Substitutions in a minibinder against a MaoC family dehydratase domain

A tyrosine flanked by glutamates, on a strand that runs beside a group of helices, marked the binding site. The target was a MaoC family dehydratase N-terminal domain-containing protein from Bdellovibrionota, and the binder had 82 residues. All structures and changes in binding described here were predicted by computation, and none was measured.

Target sequence: MSPPMDGLKSQIGRLSSERKVTLSGTEMRDFATCVKATVGATSHSPISSVAIPTVFTIFRQGEFELMDALGIQLKQVLHAEQEYELKAPLSPSEEIRFVTRLASVVEKKSKTANMAFMAFETDFVRVADEVTVATARSTMVYRELLG

Starting binder sequence: EDLDLPVGEEKTVTVPIDGYEIILEIRRDSENRVSIRLRVIDRDTGEEVQDINITITSPDIRSFEAIIASVLYFVLFLLRYR

The binder's fourth strand paired through backbone hydrogen bonds with target A80, Q82, Y84 and L86, while its helix lay against target F31, V35, T54, T57 and I58. Each mutant was made from and compared with the incumbent, the best design so far.

Mutant 1 carried I to L at position 54, T to V at position 55 and F to L at position 77. On the strand, binder I54 had packed against target Q82 and Y84, and binder T55 had paired with their backbone. On the helix, binder F77 had touched target F64. In a word, the predicted effect was neutral. The strand contacts persisted, binder V55 added packing on target E83, and binder L77 lay against target T57 and I58 instead. These modest swaps apparently preserved the fit, and the starting design remained the incumbent.

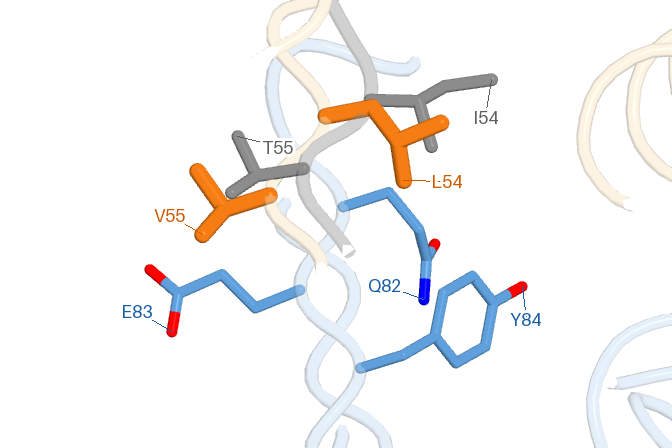
Binder T to V at position 55 and I to L at position 54 near target Q82, E83 and Y84, with old side chains gray, new ones orange and target residues blue. Each close-up shows one of several predicted models, with close polar atoms joined by dashes; some don't hold up in repeat predictions, and the text doesn't count them.

Mutant 2 carried S to N at loop position 63 and Y to A at helix position 73. Binder S63 had grazed target S48, while binder Y73 had packed on target F31, V55 and I58 and hydrogen bonded to the E27 backbone. This variant was predicted to engage the target about as strongly as the incumbent, which was retained. The alanine kept only target F31, and the asparagine bonded to target S45. Either the ring mattered less than its contacts suggested, or gains elsewhere offset its loss.

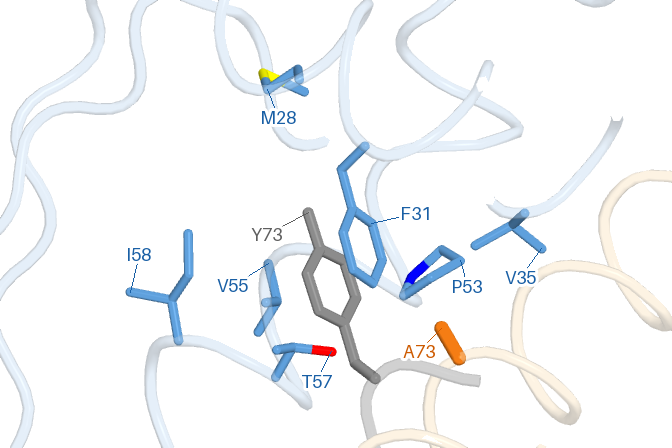
Binder Y to A at position 73 near target F31, V55 and I58.

Mutant 3 carried T to I at position 57, E to D at position 65 and S to A at position 70. Binder T57 had paired with target Y84 and L86. In the helix, binder E65 had touched target V35 and A41, and binder S70 had hydrogen bonded to target T54 and T57. With these substitutions, predicted affinity stayed about level, and the incumbent stood. The isoleucine added packing on target E83 and E85, the aspartate traded target V35 for a bond to the T42 backbone, and the alanine touched target T54 without bonding. Gains and losses may have cancelled.

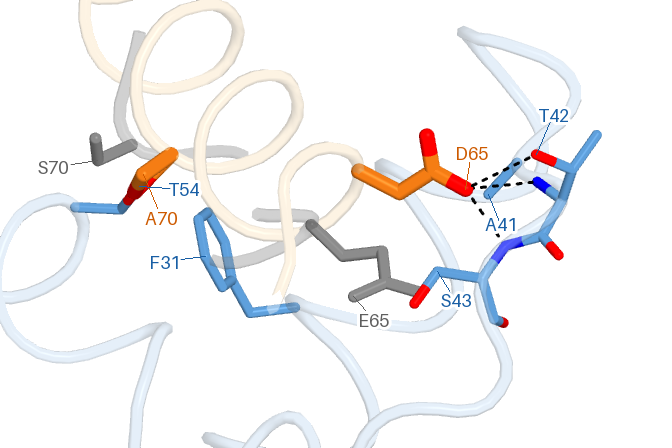
Binder E to D at position 65 and S to A at position 70 near target A41, T42 and T54, with the old binder laid onto the new pose.

Mutant 4 carried V to P at position 13, I to L at position 56 and Y to F at position 81. Binder V13, on the first strand, had brushed target V39, binder I56 had packed on target T54, Y84 and L86, and binder Y81, on the helix, had skimmed target F64 and L74. Modelled binding held, so nothing was adopted. The proline made no lasting contact and the leucine lost target L86, while the phenylalanine settled onto both its hydrophobic neighbours, perhaps compensating.

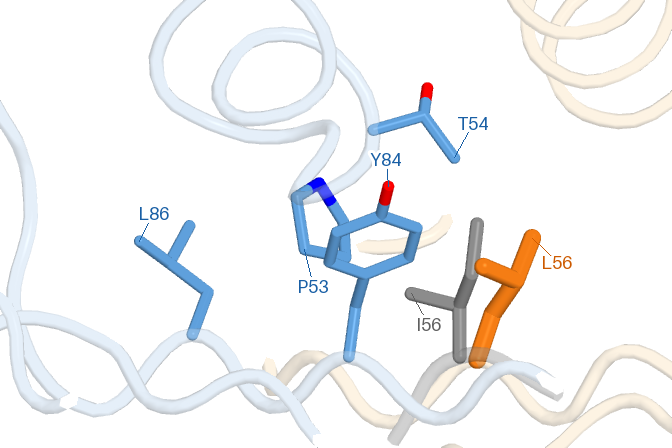
Binder I to L at position 56 near target T54, Y84 and L86.

Mutant 5 carried T to R at position 55, T to I at position 57 and L to R at position 76. The threonines had supplied backbone pairing, and binder L76, on the helix, had rested on target F31. Versus the incumbent, this mutant was predicted to bind better, and it took over with all three substitutions. The pose shifted, but the pairing survived. Binder R55 formed salt bridges with target E81 and E83, binder I57 packed on target E83 and E85, and binder R76 touched target C34 and bonded to T38. A positive charge beside a row of glutamates was a plausible source of the gain, although no substitution was tested alone.

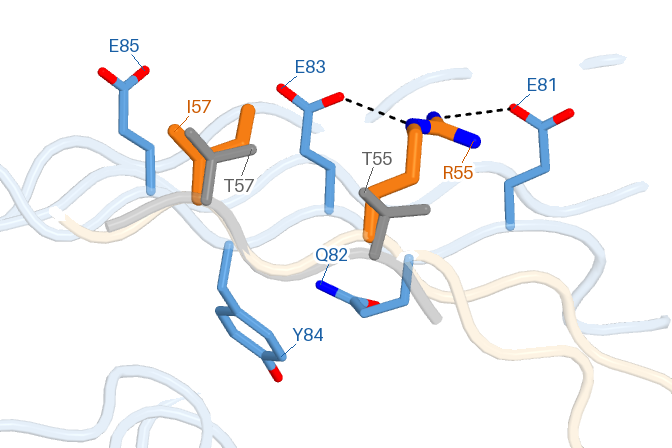
Binder T to R at position 55 and T to I at position 57 near target E81, E83 and E85.

Mutant 6 carried I to A at position 54 and F to E at position 74. In the new pose, binder I54 had only grazed target Q82, and binder F74, on the helix, had packed on target T57, Q82 and Y84. The prediction, in a word, was worse, and mutant 5 was kept. The alanine packed on target Q82, but the glutamate made only glancing contacts. A charge probably substituted poorly for a ring lying between the target's helix and strand.

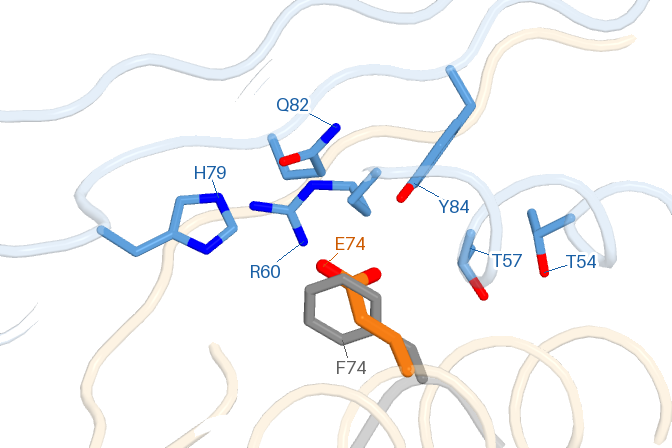
Binder F to E at position 74 near target T57, H79, Q82 and Y84.

Mutant 7 carried I to A at position 54, R to L at loop position 62 and V to K at helix position 71. Of the old residues, binder I54 had lightly touched target Q82, and the others had lacked steady target contact. This variant was predicted to engage the target far less strongly than the incumbent and was discarded. The pose moved, and binder R55 lost its salt bridge to target E83. The alanine again met target Q82, the leucine skimmed target P53 and L86, and the lysine skimmed target Q82 and Y84. Shrinking one hydrophobic residue and charging another may have disturbed the binder's own packing.

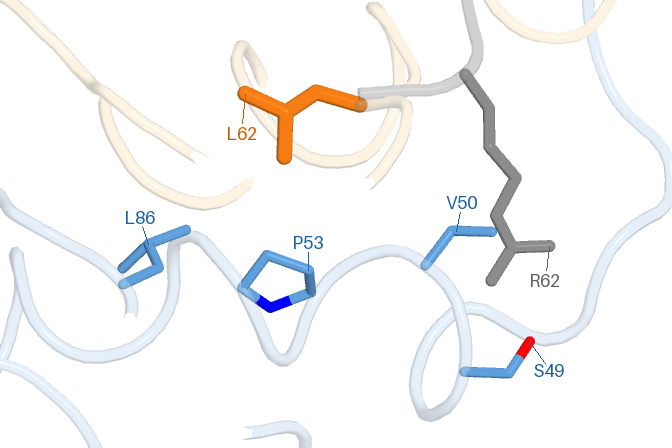
Binder R to L at position 62 near target P53 and L86.

Mutant 8 carried Q to K at strand position 50, A to E at helix position 66 and R to L at position 76. Binder Q50 and A66 had brushed target H79 and I52, respectively, and binder R76 had engaged target C34 and T38. Predicted affinity stayed about where it was, leaving the incumbent in place. The lysine made no steady contact, the glutamate grazed target S45, I47 and A51, and the leucine grazed target F31. Binder R76 therefore seemed unlikely to explain the gain in mutant 5.

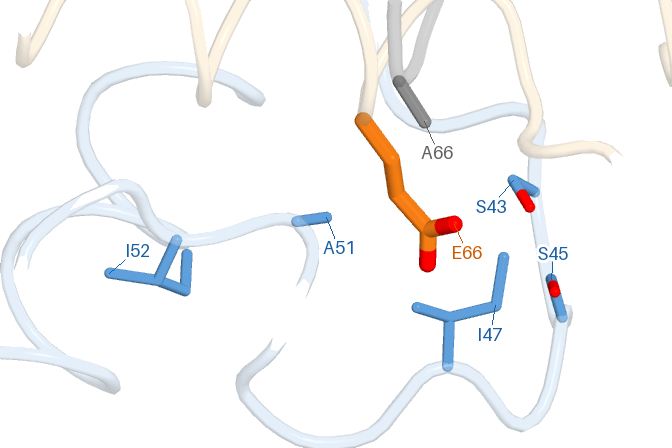
Binder A to E at position 66 near target S45, I47 and A51.

Mutant 9 carried I to V at position 54, I to T at position 57 and S to E at position 70. Binder I54 had grazed target Q82, binder I57 had covered target E83 and E85, and binder S70 had packed on target I52 and T54. Modelled binding worsened, and the mutant was dropped. The valine still grazed target Q82, the threonine lost target E83, and the glutamate lay on target I52 and P53, keeping a backbone bond to T54. Thinner strand packing or a charge against nonpolar residues could have been responsible.

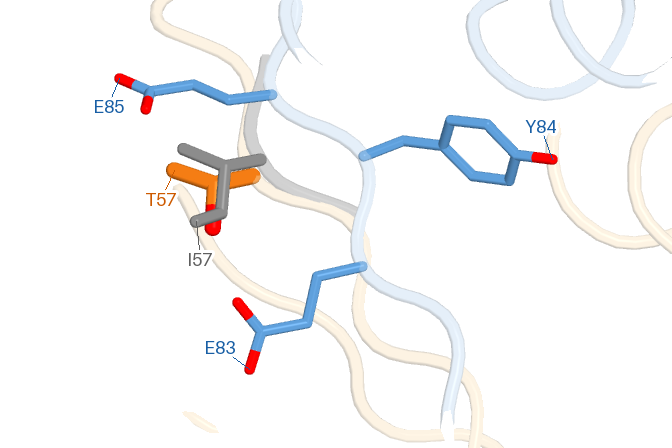
Binder I to T at position 57 near target E83, Y84 and E85.

Mutant 10 carried I to F at position 57 and F to L at position 74. Binder I57 had packed on target E83 and E85, and binder F74 on target T57, Q82 and Y84. Versus the incumbent, it was predicted to bind worse and was not kept. In a shifted pose, the new phenylalanine missed target E83 and the leucine only brushed target T57. Both positions stayed hydrophobic, which suggested that shape mattered at one or both.

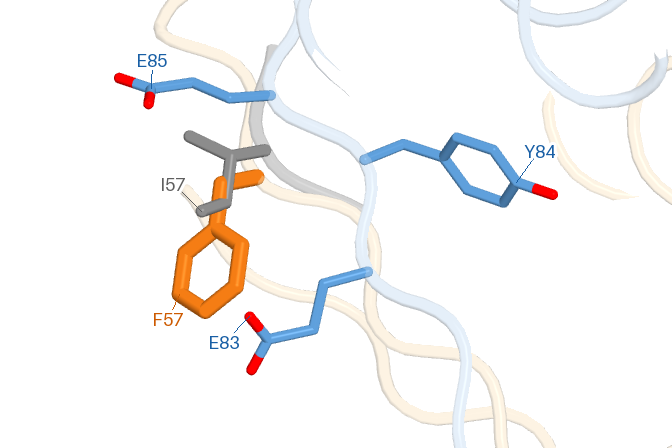
Binder I to F at position 57 near target E83, Y84 and E85.

Mutant 11 carried D to E at position 2, R to E at position 62 and Y to N at position 81. Binder D2 and R62, both in loops, had lacked stable target contacts, and binder Y81 had skimmed target L74. The computed effect was best summed up as neutral, and the incumbent remained. None of the new residues held a contact, which probably explained why even a charge reversal was tolerated.

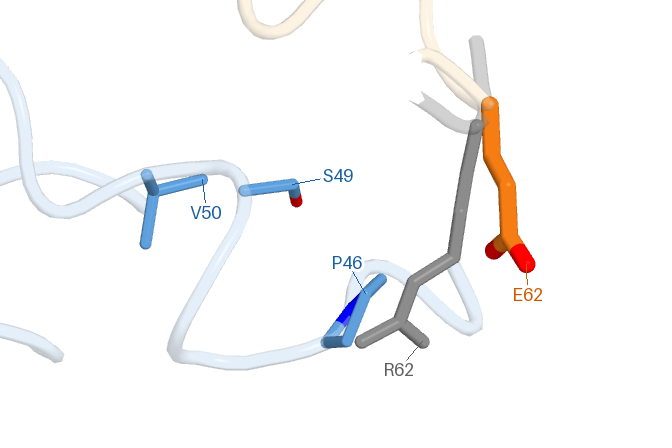
Binder R to E at position 62 near target P46, S49 and V50.

Mutant 12 carried D to Q at position 2, I to T at position 57 and F to H at position 74. Binder D2 had been free of the target, binder I57 had lain on target E83 and E85, and binder F74 on target T57, Q82 and Y84. This variant was expected to engage the target less strongly than the incumbent and was set aside. The glutamine stayed free, the threonine again lost target E83, and the histidine touched its neighbours only lightly. A smaller, polar ring apparently filled the space less well, though the threonine may have shared the cost.

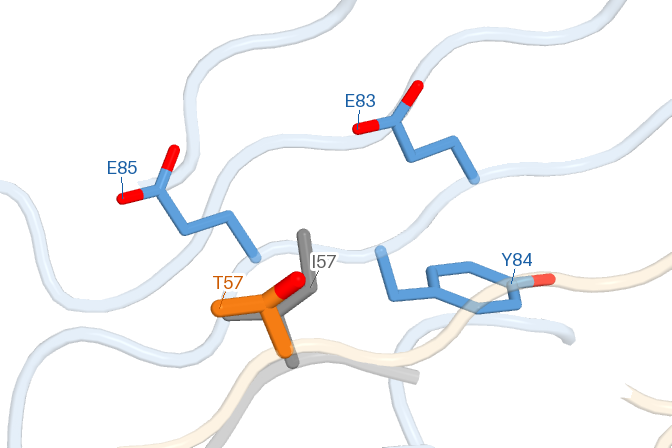
Binder I to T at position 57 beside target E83 and E85.

Mutant 13 carried I to N at position 54 and R to M at terminal position 82. Binder I54 had made slight contact with target Q82, and binder R82 nothing steady. With these substitutions, predicted affinity fell sharply, and neither was retained. Their own contacts were unchanged and did not explain the drop, but binder F74 lost target Q82 and Y84, and binder F77 lost target T57. The isoleucine may have braced the helix from within, a role that leucine could fill but smaller or polar residues could not.

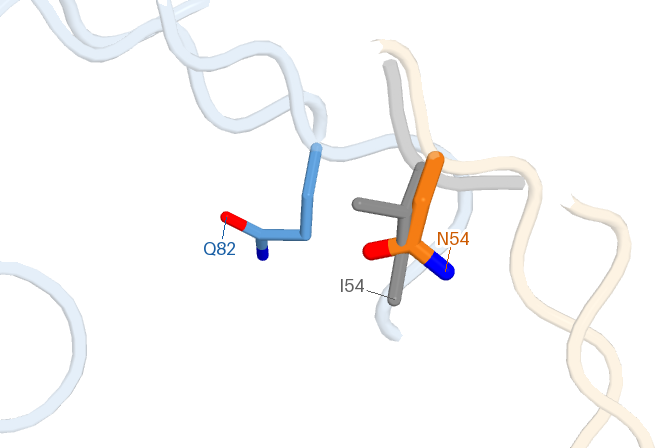
Binder I to N at position 54 near target Q82.

Mutant 14 carried I to V at strand position 52 and D to M at loop position 60. Binder I52 had packed on target H79 and E81, and binder D60 had grazed target V50. Computed binding worsened, so the incumbent stayed. The valine kept its partners, and the methionine spread over target L86 through P89. However, binder F74 lost target Y84 and binder S70 lost its backbone bond to target T54, so the added loop contact may have come at the expense of the helix.

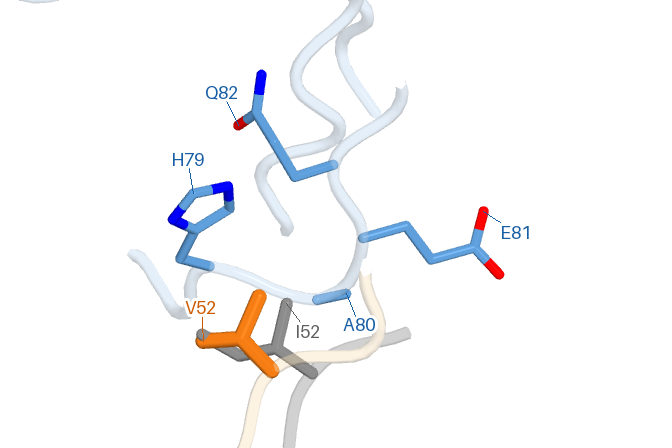
Binder I to V at position 52 near target H79 and E81.

Mutant 15 carried D to P at position 2 and S to N at position 70. Binder D2 had made no lasting contact, while binder S70 had packed on target I52 and T54 and bonded through its backbone to the latter. Versus the incumbent, it was predicted to bind better, and both substitutions were carried forward. The asparagine added packing on target P53 and hydrogen bonded to both the backbone and side chain of target T54, which binder Y73 now also touched. Since the proline stayed clear of the target, the amide was the likelier cause.

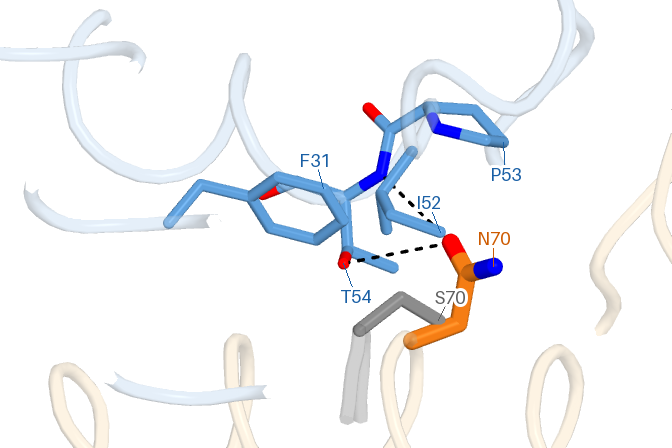
Binder S to N at position 70 near target I52, P53 and T54.

Mutant 16 carried N to A at position 70 and F to D at position 77. Binder N70 had bonded to target T54 and packed on I52 and P53, and binder F77 had packed on target T57 and I58. In a word, predicted binding was worse, and the incumbent was kept. The alanine retained only target P53, and the aspartate merely brushed target T57 and R60. Lost hydrogen bonds and lost hydrophobic cover could both have contributed.

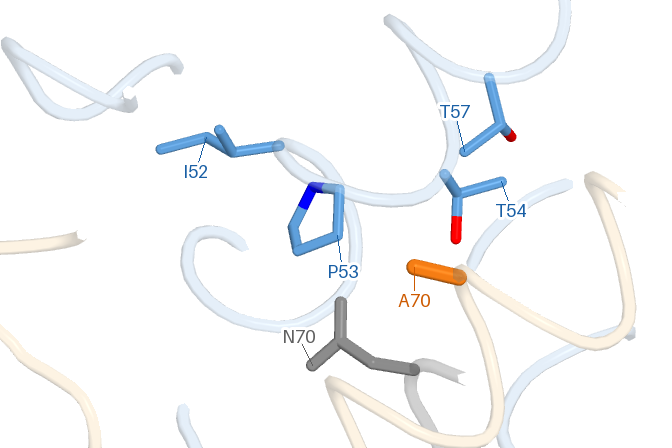
Binder N to A at position 70 near target I52, P53 and T54.

The best design overall was mutant 15, which differed from the start by binder P2, R55, I57, N70 and R76. It was predicted to bind better than the starting design, and its interface was modelled with confidence.

Final binder sequence: EPLDLPVGEEKTVTVPIDGYEIILEIRRDSENRVSIRLRVIDRDTGEEVQDINIRIISPDIRSFEAIIANVLYFVRFLLRYR

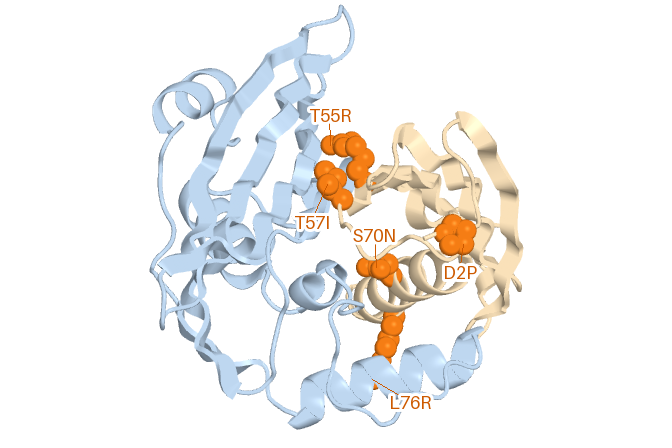
The final complex, with the target pale blue, the binder pale orange and side chains that differ from the start as orange spheres.

The predictions favored a binder strand paired with target A80 through L86 by way of binder positions 53, 55 and 57, with arginine at 55 facing target E81 and E83 and isoleucine at 57 covering target E83 and E85. On the binder helix, they favored asparagine at 70 to bond with target T54, phenylalanine at 74 against target T57, H79, Q82 and Y84, and a hydrophobic residue at 77 against target T57 and I58. Binder position 54 appeared to need isoleucine or leucine despite its slight target contact, whereas positions 2, 73, 76 and 81 tolerated change. Because substitutions were always combined, these assignments remained inferences. The predictions argued against small or polar residues at binder position 54, threonine or phenylalanine in place of isoleucine at 57, any tested replacement of the ring at 74, and charges at 70, 71 or 77.